Scientist: The target is a bacterial plasmid maintenance antidote protein of the XRE family. Its binding site spans helices and loops, mixing hydrophobic side chains with several acidic ones.

The target sequence is MPLKSKSSTTISPTQERSKGRIPPTHPGEMLREEFLIPLKLSANALAMAIRVPATRVSEIVNERRGITADTALRLARYFHMTPEFWMNLQTHYDLECARDASDTIIQQDVRPAPIDKKTGALRSNAA

The starting 64-residue minibinder is LIAFRQRLKEKAKKFLEQLEKDKDDPNSKYSNPVAYRDWKLVFQMLLDEAQSLEAKAKAAEAAQ

The predicted pose of the binder on its target:
Amino acid sequence: MPLKSKSSTTISPTQERSKGRIPPTHPGEMLREEFLIPLKLSANALAMAIRVPATRVSEIVNERRGITADTALRLARYFHMTPEFWMNLQTHYDLECARDASDTIIQQDVRPAPIDKKTGALRSNAA
Amino acid sequence: LIAFRQRLKEKAKKFLEQLEKDKDDPNSKYSNPVAYRDWKLVFQMLLDEAQSLEAKAKAAEAAQ
């Protein structure tokens, strides 16, 4: 059960002390809890098997480094999964982190393009 | 290989089942709607991947 290993920092107080937002699931948590631990595979052994530096895998597993496309291809081949599985996890994490950090500012700074729904053209005079 | 994928599939199913129970438990972090959505999507991805790989292997076997 990978549920409680690392992201259980804010379990009980759900009220308006919501500054402690629950962080999005890092792909390293999936790798650690659902692949390495059940297979009894160390981060070091994985790094040797996929031919990357050991610090790269340990940093991913400790949720300090993201999964790049190169790493996703290597993981997919080793674990008999698709690289898209790993990249989708990373993309989800990156987007949720960016929303948490910047969504309010982006909504204030960037207006949607004023596209005319009938013509599909940009209505530059919509002010 | 079959046993590995079956284990991932069963873990994803059990996690998703427990997640649905825990969302109504105010002591669970999954009662937070953001955490619920995040974990549901992540483990649904795992389940979908395991199922897709099983289907792909079955199709390749049939083509032999």
């Amino acid at each position: 059960m990978p549920l409680k290993s690392k992201s259980s920092t804010t379990i009980s107080p759900t009220q308006e002390r919501s500054k402690g937002r629950i962080p999005p699931t890092h792909p390293g948590e999936m790798l650690r809890e659902e692949f390495l631990i059940p297979l009894k595979l160390s981060a070091n052994a994985l790094a040797m098997a996929i031919r990357v530096p050991a610090t790269r895998v340990s940093e991913i597993v400790n949720e300090r480094r993201g999964i790049t496309a190169d790493t996703a291809l290597r993981l997919a081949r080793y674990f008999h999964m698709t690289p898209e599985f790993w990249m989708n996890l990373q993309t989800h994490y990156d987007l949720e982190c960016a929303r948490d950090a910047s969504d309010t500012i982006i909504q204030q700074d960037v207006r949607p393009a004023p596209i005319d729904k009938k013509t599909g053209a940009l209505r530059s005079n919509a002010a | 290989l079959i046993a590995f994928r079956q284990r991932l599939k069963e873990k994803a199913k059990k996690f998703l089942e427990q997640l649905e129970k825990d969302k109504d438990d105010p002591n669970s972090k999954y009662s937070n709607p953001v955490a619920y959505r995040d974990w549901k999507l992540v483990f649904q991805m795992l389940l979908d991947e395991a199922q897709s790989l099983e289907a792909k292997a079955k199709a390749a076997e049939a083509a032999q």

Colleague: The binder meets that site mainly through its second helix, with help from the first. All structures and binding changes here are a computational model's predictions, not observations. Each mutant is compared with the template, meaning the best design so far.

Scientist: Binder F43 rests against target M30 and E34. What does F43V do?

Colleague: Predicted binding is about the same, so the template stays. Valine makes no stable contact and the binder shifts its pose. The contacts don't explain why this costs so little.

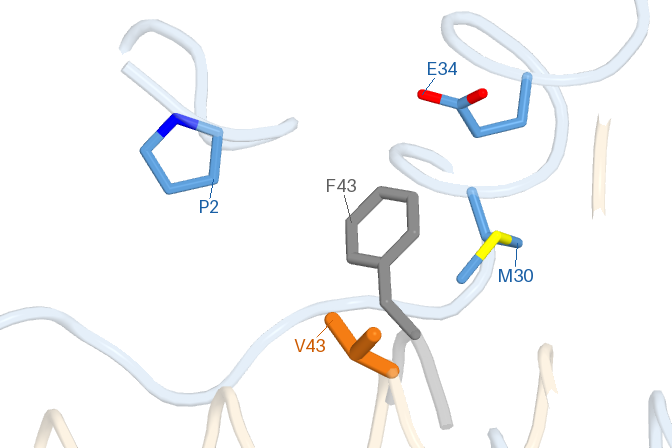
F43V near target M30 and E34, with the old side chain gray, the new one orange and target residues blue. In every panel, a dashed line is a polar contact in that particular model; some don't hold up in repeat predictions, and the text doesn't count them.

Scientist: What about A35F, where the alanine touches target I22?

Colleague: It scores level with the template. Phenylalanine meets the same loop residue, so the extra bulk apparently adds little.

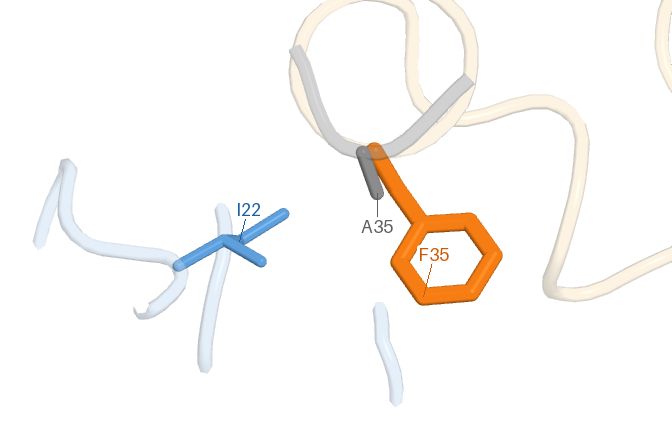
A35F beside target I22.

Scientist: In the second helix, binder V34 has no steady partner and L41 lies against target H92. How does V34R+L41T fare?

Colleague: It comes out ahead in the prediction and becomes the template. Arginine hydrogen-bonds to the target's I22 backbone and forms a salt bridge with D100. Threonine still touches H92, while binder F4 loses target F79. The new polar links plausibly help, but neither substitution is tested alone.

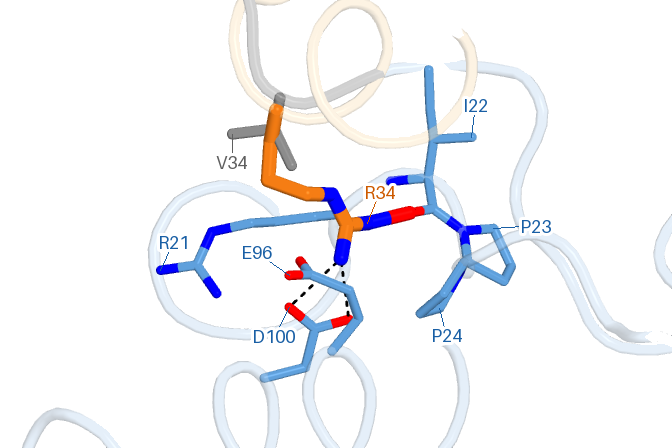
V34R with target I22, E96 and D100.

Scientist: Binder Y30 has no stable contact. E49 lies against target M81, T82 and F85, hydrogen-bonding to T82's backbone and side chain. What happens with Y30L+E49I?

Colleague: Predicted binding is far weaker. Isoleucine keeps M81 and F85 but loses T82, and leucine finds no partner. A branched, nonpolar side chain may suit that polar spot poorly, though the binder's loop substitution could also contribute.

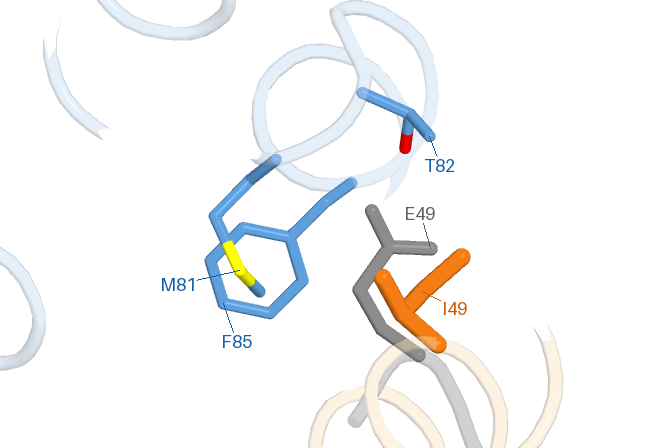
E49I with target M81, T82 and F85.

Scientist: Back at binder F43, against target M30 and E34, what does F43Y give?

Colleague: Higher predicted affinity, so it is carried forward. Tyrosine preserves both contacts and adds a hydrogen bond to E34. Its hydroxyl probably explains the gain, giving the ring a polar tip where hydrophobic and acidic surfaces meet.

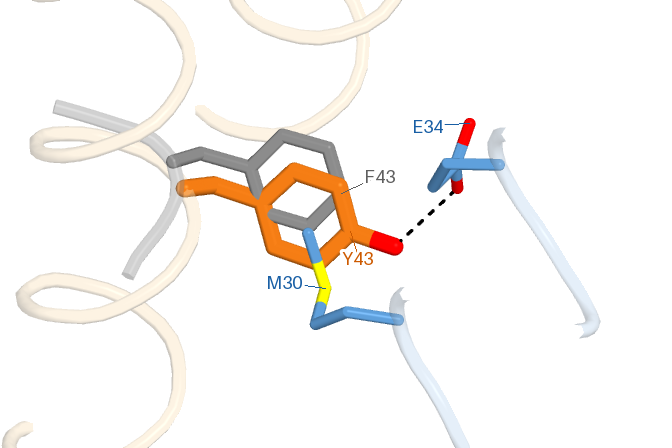
F43Y beside target M30 and E34.

Scientist: Binder K11 touches target E34 and forms a salt bridge with it. Binder D38 sits against target P24 and T25, hydrogen-bonding to H92 and to T25's backbone and side chain. What about K11N+D38A?

Colleague: That scores below the template. Asparagine holds E34 by just a hydrogen bond, and alanine only grazes T25 and H92. Binder F4 and L46 gain contacts, but the lost salt bridge, the lost hydrogen bonds, or both probably outweigh them.

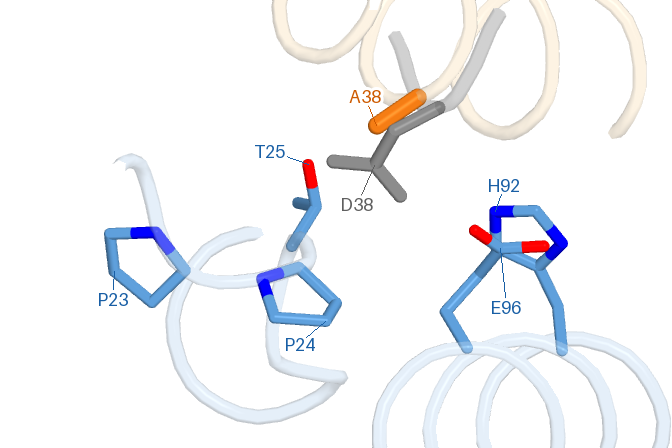
D38A among target P24, T25 and H92.

Scientist: In this template, binder W39 hydrogen-bonds to target T25. How does W39K compare?

Colleague: Predicted binding is stronger, making this the template. Lysine keeps that bond and adds a salt bridge to target E29, so charge pairing is the likely reason. Elsewhere, binder K11 gains a hydrogen bond to the target's E33 backbone, and binder R34 a salt bridge to target E96.

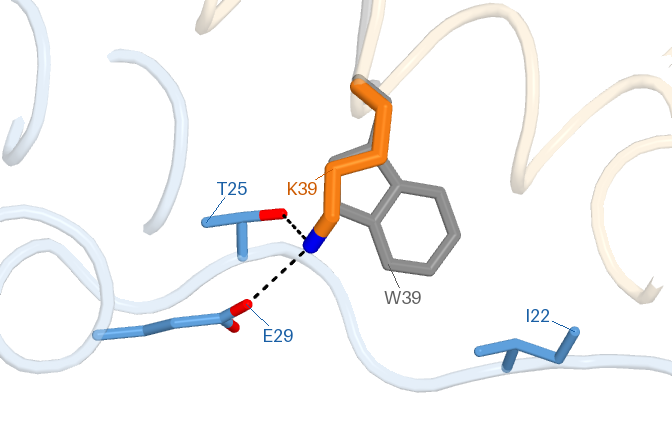
W39K with target T25 and E29.

Scientist: And E49Y, replacing the glutamate that bonds to target T82 beside M81 and F85?

Colleague: It comes out behind in the prediction. Tyrosine touches target T82, E84 and F85 and hydrogen-bonds to N88 instead of T82. Binder L8 loses target M81 and binder M45 loses target H92, although other contacts form. The large ring may disturb the surrounding fit.

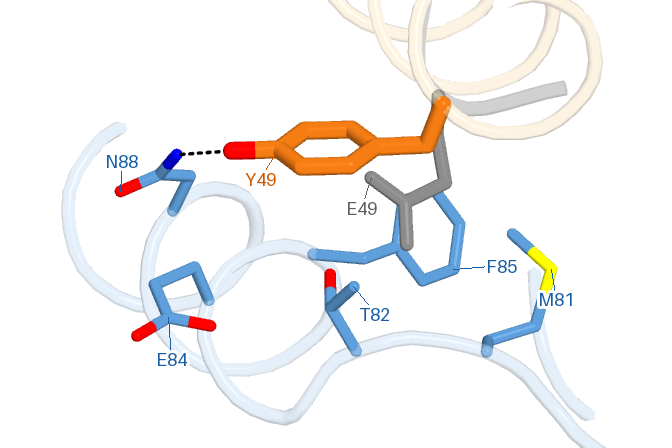
E49Y among target T82, E84, F85 and N88.

Scientist: K29, in the binder's loop, only brushes target I22. What does K29P change?

Colleague: Predicted affinity is essentially unchanged, and lysine stays. Proline brushes I22 too. The recently gained links to target E33 and E96 disappear, which suggests they contribute little.

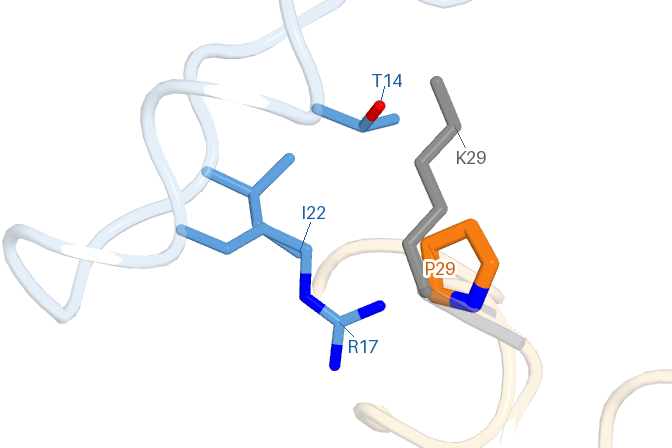
K29P near target R17 and I22.

Scientist: Binder L8 contacts target F35 and M81, and binder L53 also meets M81. What about L8R+L53V?

Colleague: Predicted affinity is lower. Arginine retains only F35, valine loses steady contact, and packing along the second helix rearranges. Uncovering M81 or placing a charge on this hydrophobic patch could be responsible, but the two substitutions can't be separated.

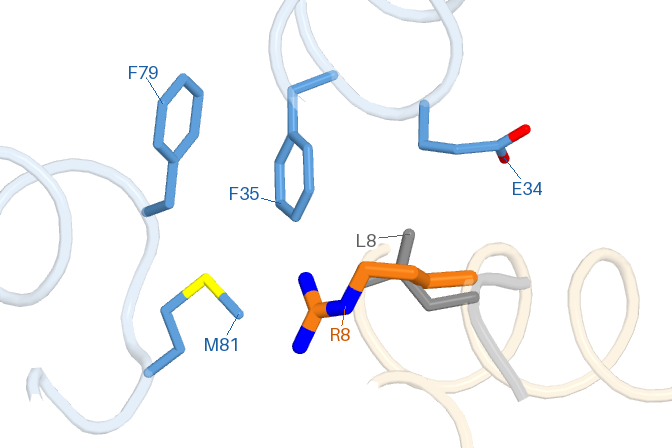
L8R with target F35 and M81.

Scientist: A35G+E49D changes the alanine on target I22 and the glutamate bonded to target T82. How does it score?

Colleague: Below the template. Glycine hardly reaches I22, whereas aspartate keeps all of glutamate's contacts. Both new residues favor helices less than those they replace, so a less stable second helix is one possible cause.

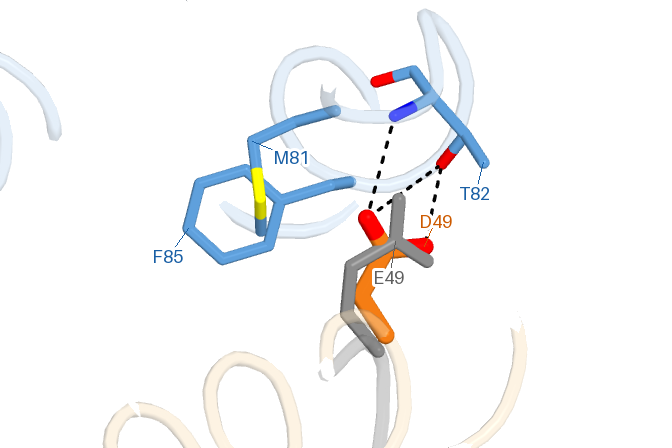
E49D beside target M81, T82 and F85.

Scientist: Binder R5 hydrogen-bonds to the target's H80 backbone. Binder K11 bonds to the target's E33 backbone and lies against E34 in a salt bridge. What comes of R5Y+K11R?

Colleague: It scores above the template and replaces it. Both residues preserve those polar links. Tyrosine also packs against H80, arginine's packing moves from E34 to target P38, and binder L46 gains target F35. Broader packing may explain the gain, though neither substitution can take sole credit.

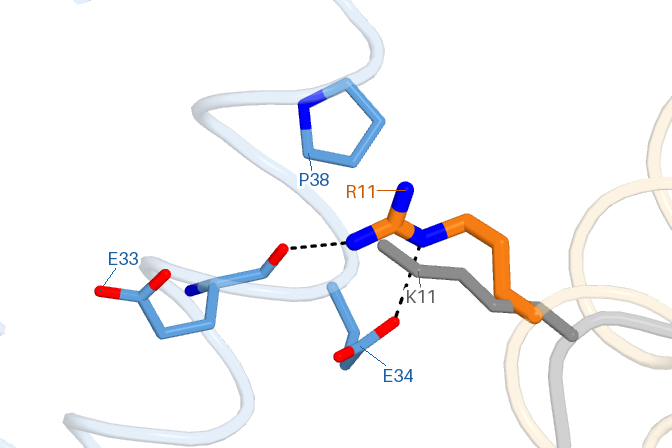
K11R with target E33, E34 and P38.

Scientist: Binder L1 leans on target H80, and E49 still bonds to target T82. What about L1N+E49G?

Colleague: The prediction is about even, so the template stays. Asparagine scarcely meets H80, and glycine only grazes target M81, while binder L53 picks up T82. That might compensate, but the contacts don't fully explain it. The hydrogen bonds to T82 appear dispensable here, so the earlier losses may owe more to poor fit or accompanying substitutions.

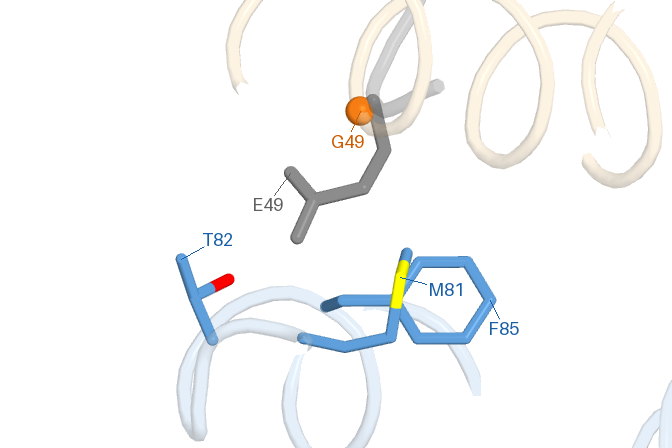
E49G near target M81, T82 and F85.

Scientist: With binder L1 on target H80, and K29 now resting on target I22, how does L1D+K29P do?

Colleague: It comes out neither ahead nor behind in the prediction. Both contacts become faint, while binder Y5 gains target M81. Neither original contact seems to carry much weight.

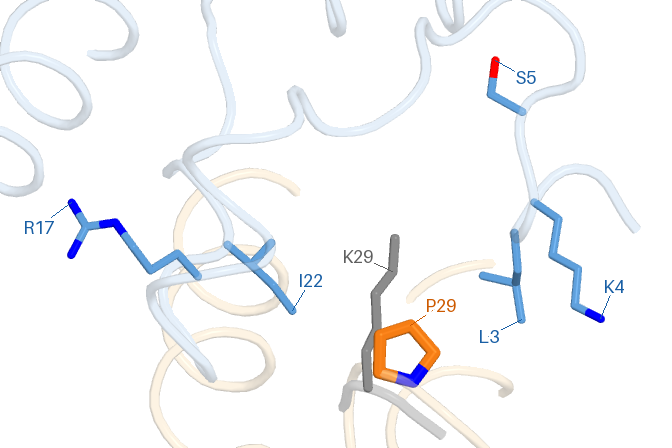
K29P, from L1D+K29P, near target R17 and I22.

Scientist: And K29P alone on this template, starting from that same contact with target I22?

Colleague: Predicted binding holds steady. Proline maintains the packing, suggesting that I22 has no particular need for lysine.

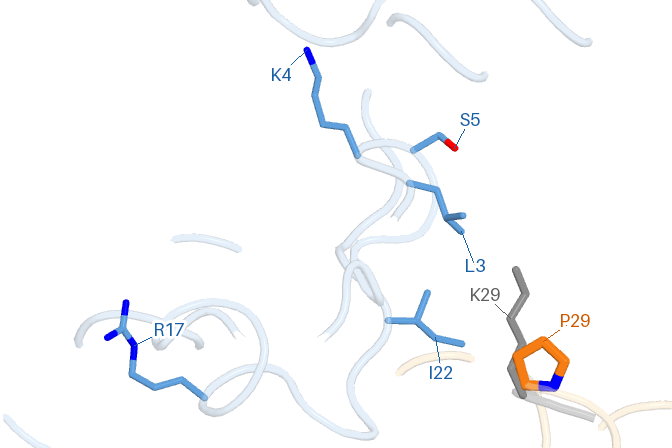
K29P alone, with target R17 and I22.

Scientist: Binder T41 touches target H92. What does T41M do?

Colleague: It scores about the same and isn't kept. Methionine touches H92 as leucine and threonine do, so the position looks tolerant.

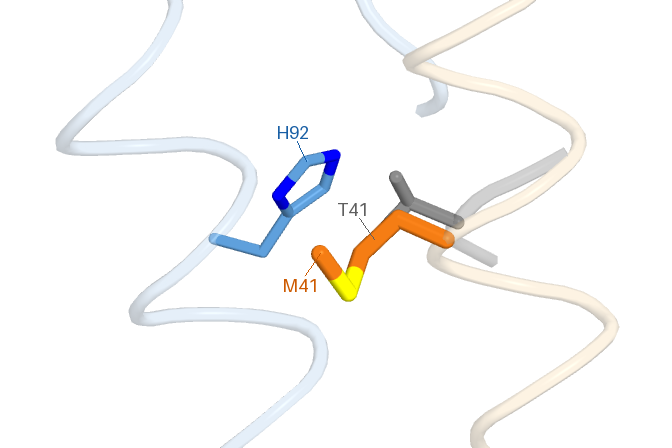
T41M beside target H92.

Scientist: Binder F4 contacts target F35 and L39, while binder L8 contacts target F35 and M81. What about F4W+L8F?

Colleague: Predicted affinity is comparable to the template's. Tryptophan keeps target L39, trades F35 for F79 and H80, and hydrogen-bonds to F79's backbone. Phenylalanine keeps F35 but loses M81. The gains and losses may cancel.

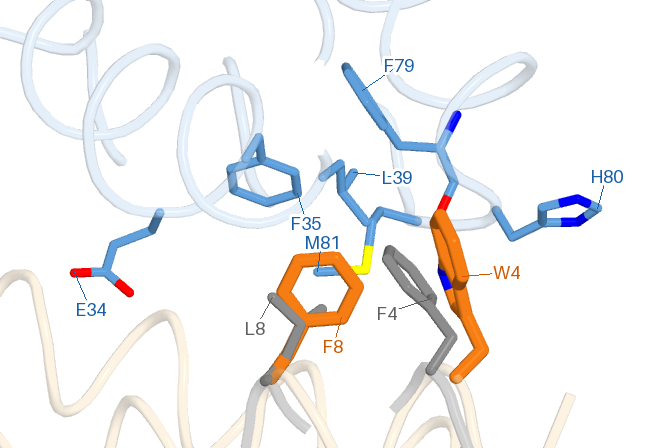
F4W+L8F among target F35, L39, F79, H80 and M81.

Scientist: Binder K39 bonds to target T25 and pairs with E29, and binder L53 covers target M81. How does K39E+L53I compare?

Colleague: It comes out far behind in the prediction. Glutamate still bonds to T25 but puts a negative charge beside target E29, while isoleucine retains M81. Repulsion replacing attraction is the likeliest cause, although K39E isn't tested alone.

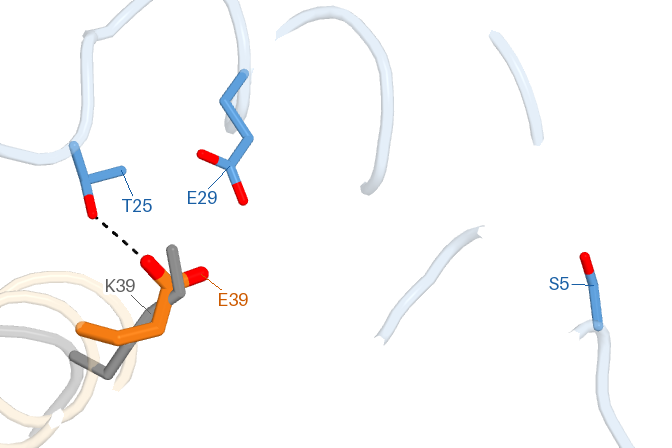
K39E with target T25 and E29.

Scientist: Which design is best overall?

Colleague: The one carrying R5Y+K11R+V34R+W39K+L41T+F43Y. Its predicted binding is far stronger than the starting design's, and its interface is modelled with confidence.

Its sequence is LIAFYQRLKERAKKFLEQLEKDKDDPNSKYSNPRAYRDKKTVYQMLLDEAQSLEAKAKAAEAAQ

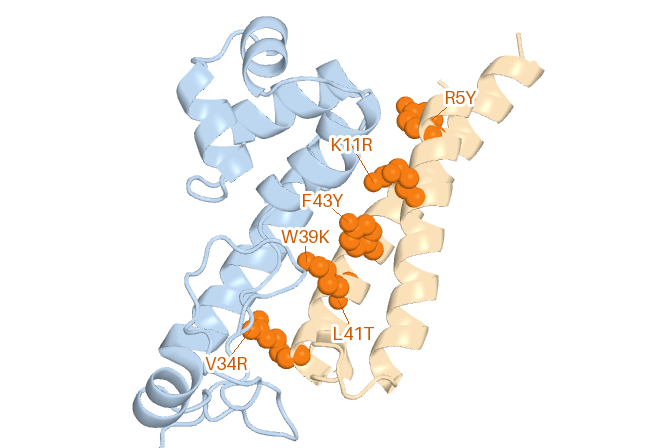
The final complex, with the target pale blue, the binder pale orange and side chains that differ from the start as orange spheres.

Scientist: So what does this target want from a binder?

Colleague: The predictions favor a hydrophobic center bordered by partners for the target's acids. Binder F4, L8, V42, M45, L46 and L53 cover the surface formed by target M30, F35, L39, M81, F85 and L89. Around it, the clearest preferences are lysine at binder position 39, facing target E29, and tyrosine at 43, bonding to target E34.

Paired substitutions give less direct support to arginine at binder position 34 near target E96 and D100, arginine at 11 near target E34, tyrosine at 5 on target H80, and aspartate at 38 bonding to target T25 and H92. Binder positions 1, 29 and 41 look permissive.

The predictions argue against an acid at binder position 39, stripping the polar links at 11 and 38 together, or uncovering target M81 at 8 and 53. At position 49, glutamate is the safest choice: a mutant with glycine holds level, but those with isoleucine, tyrosine or aspartate all have lower predicted affinity.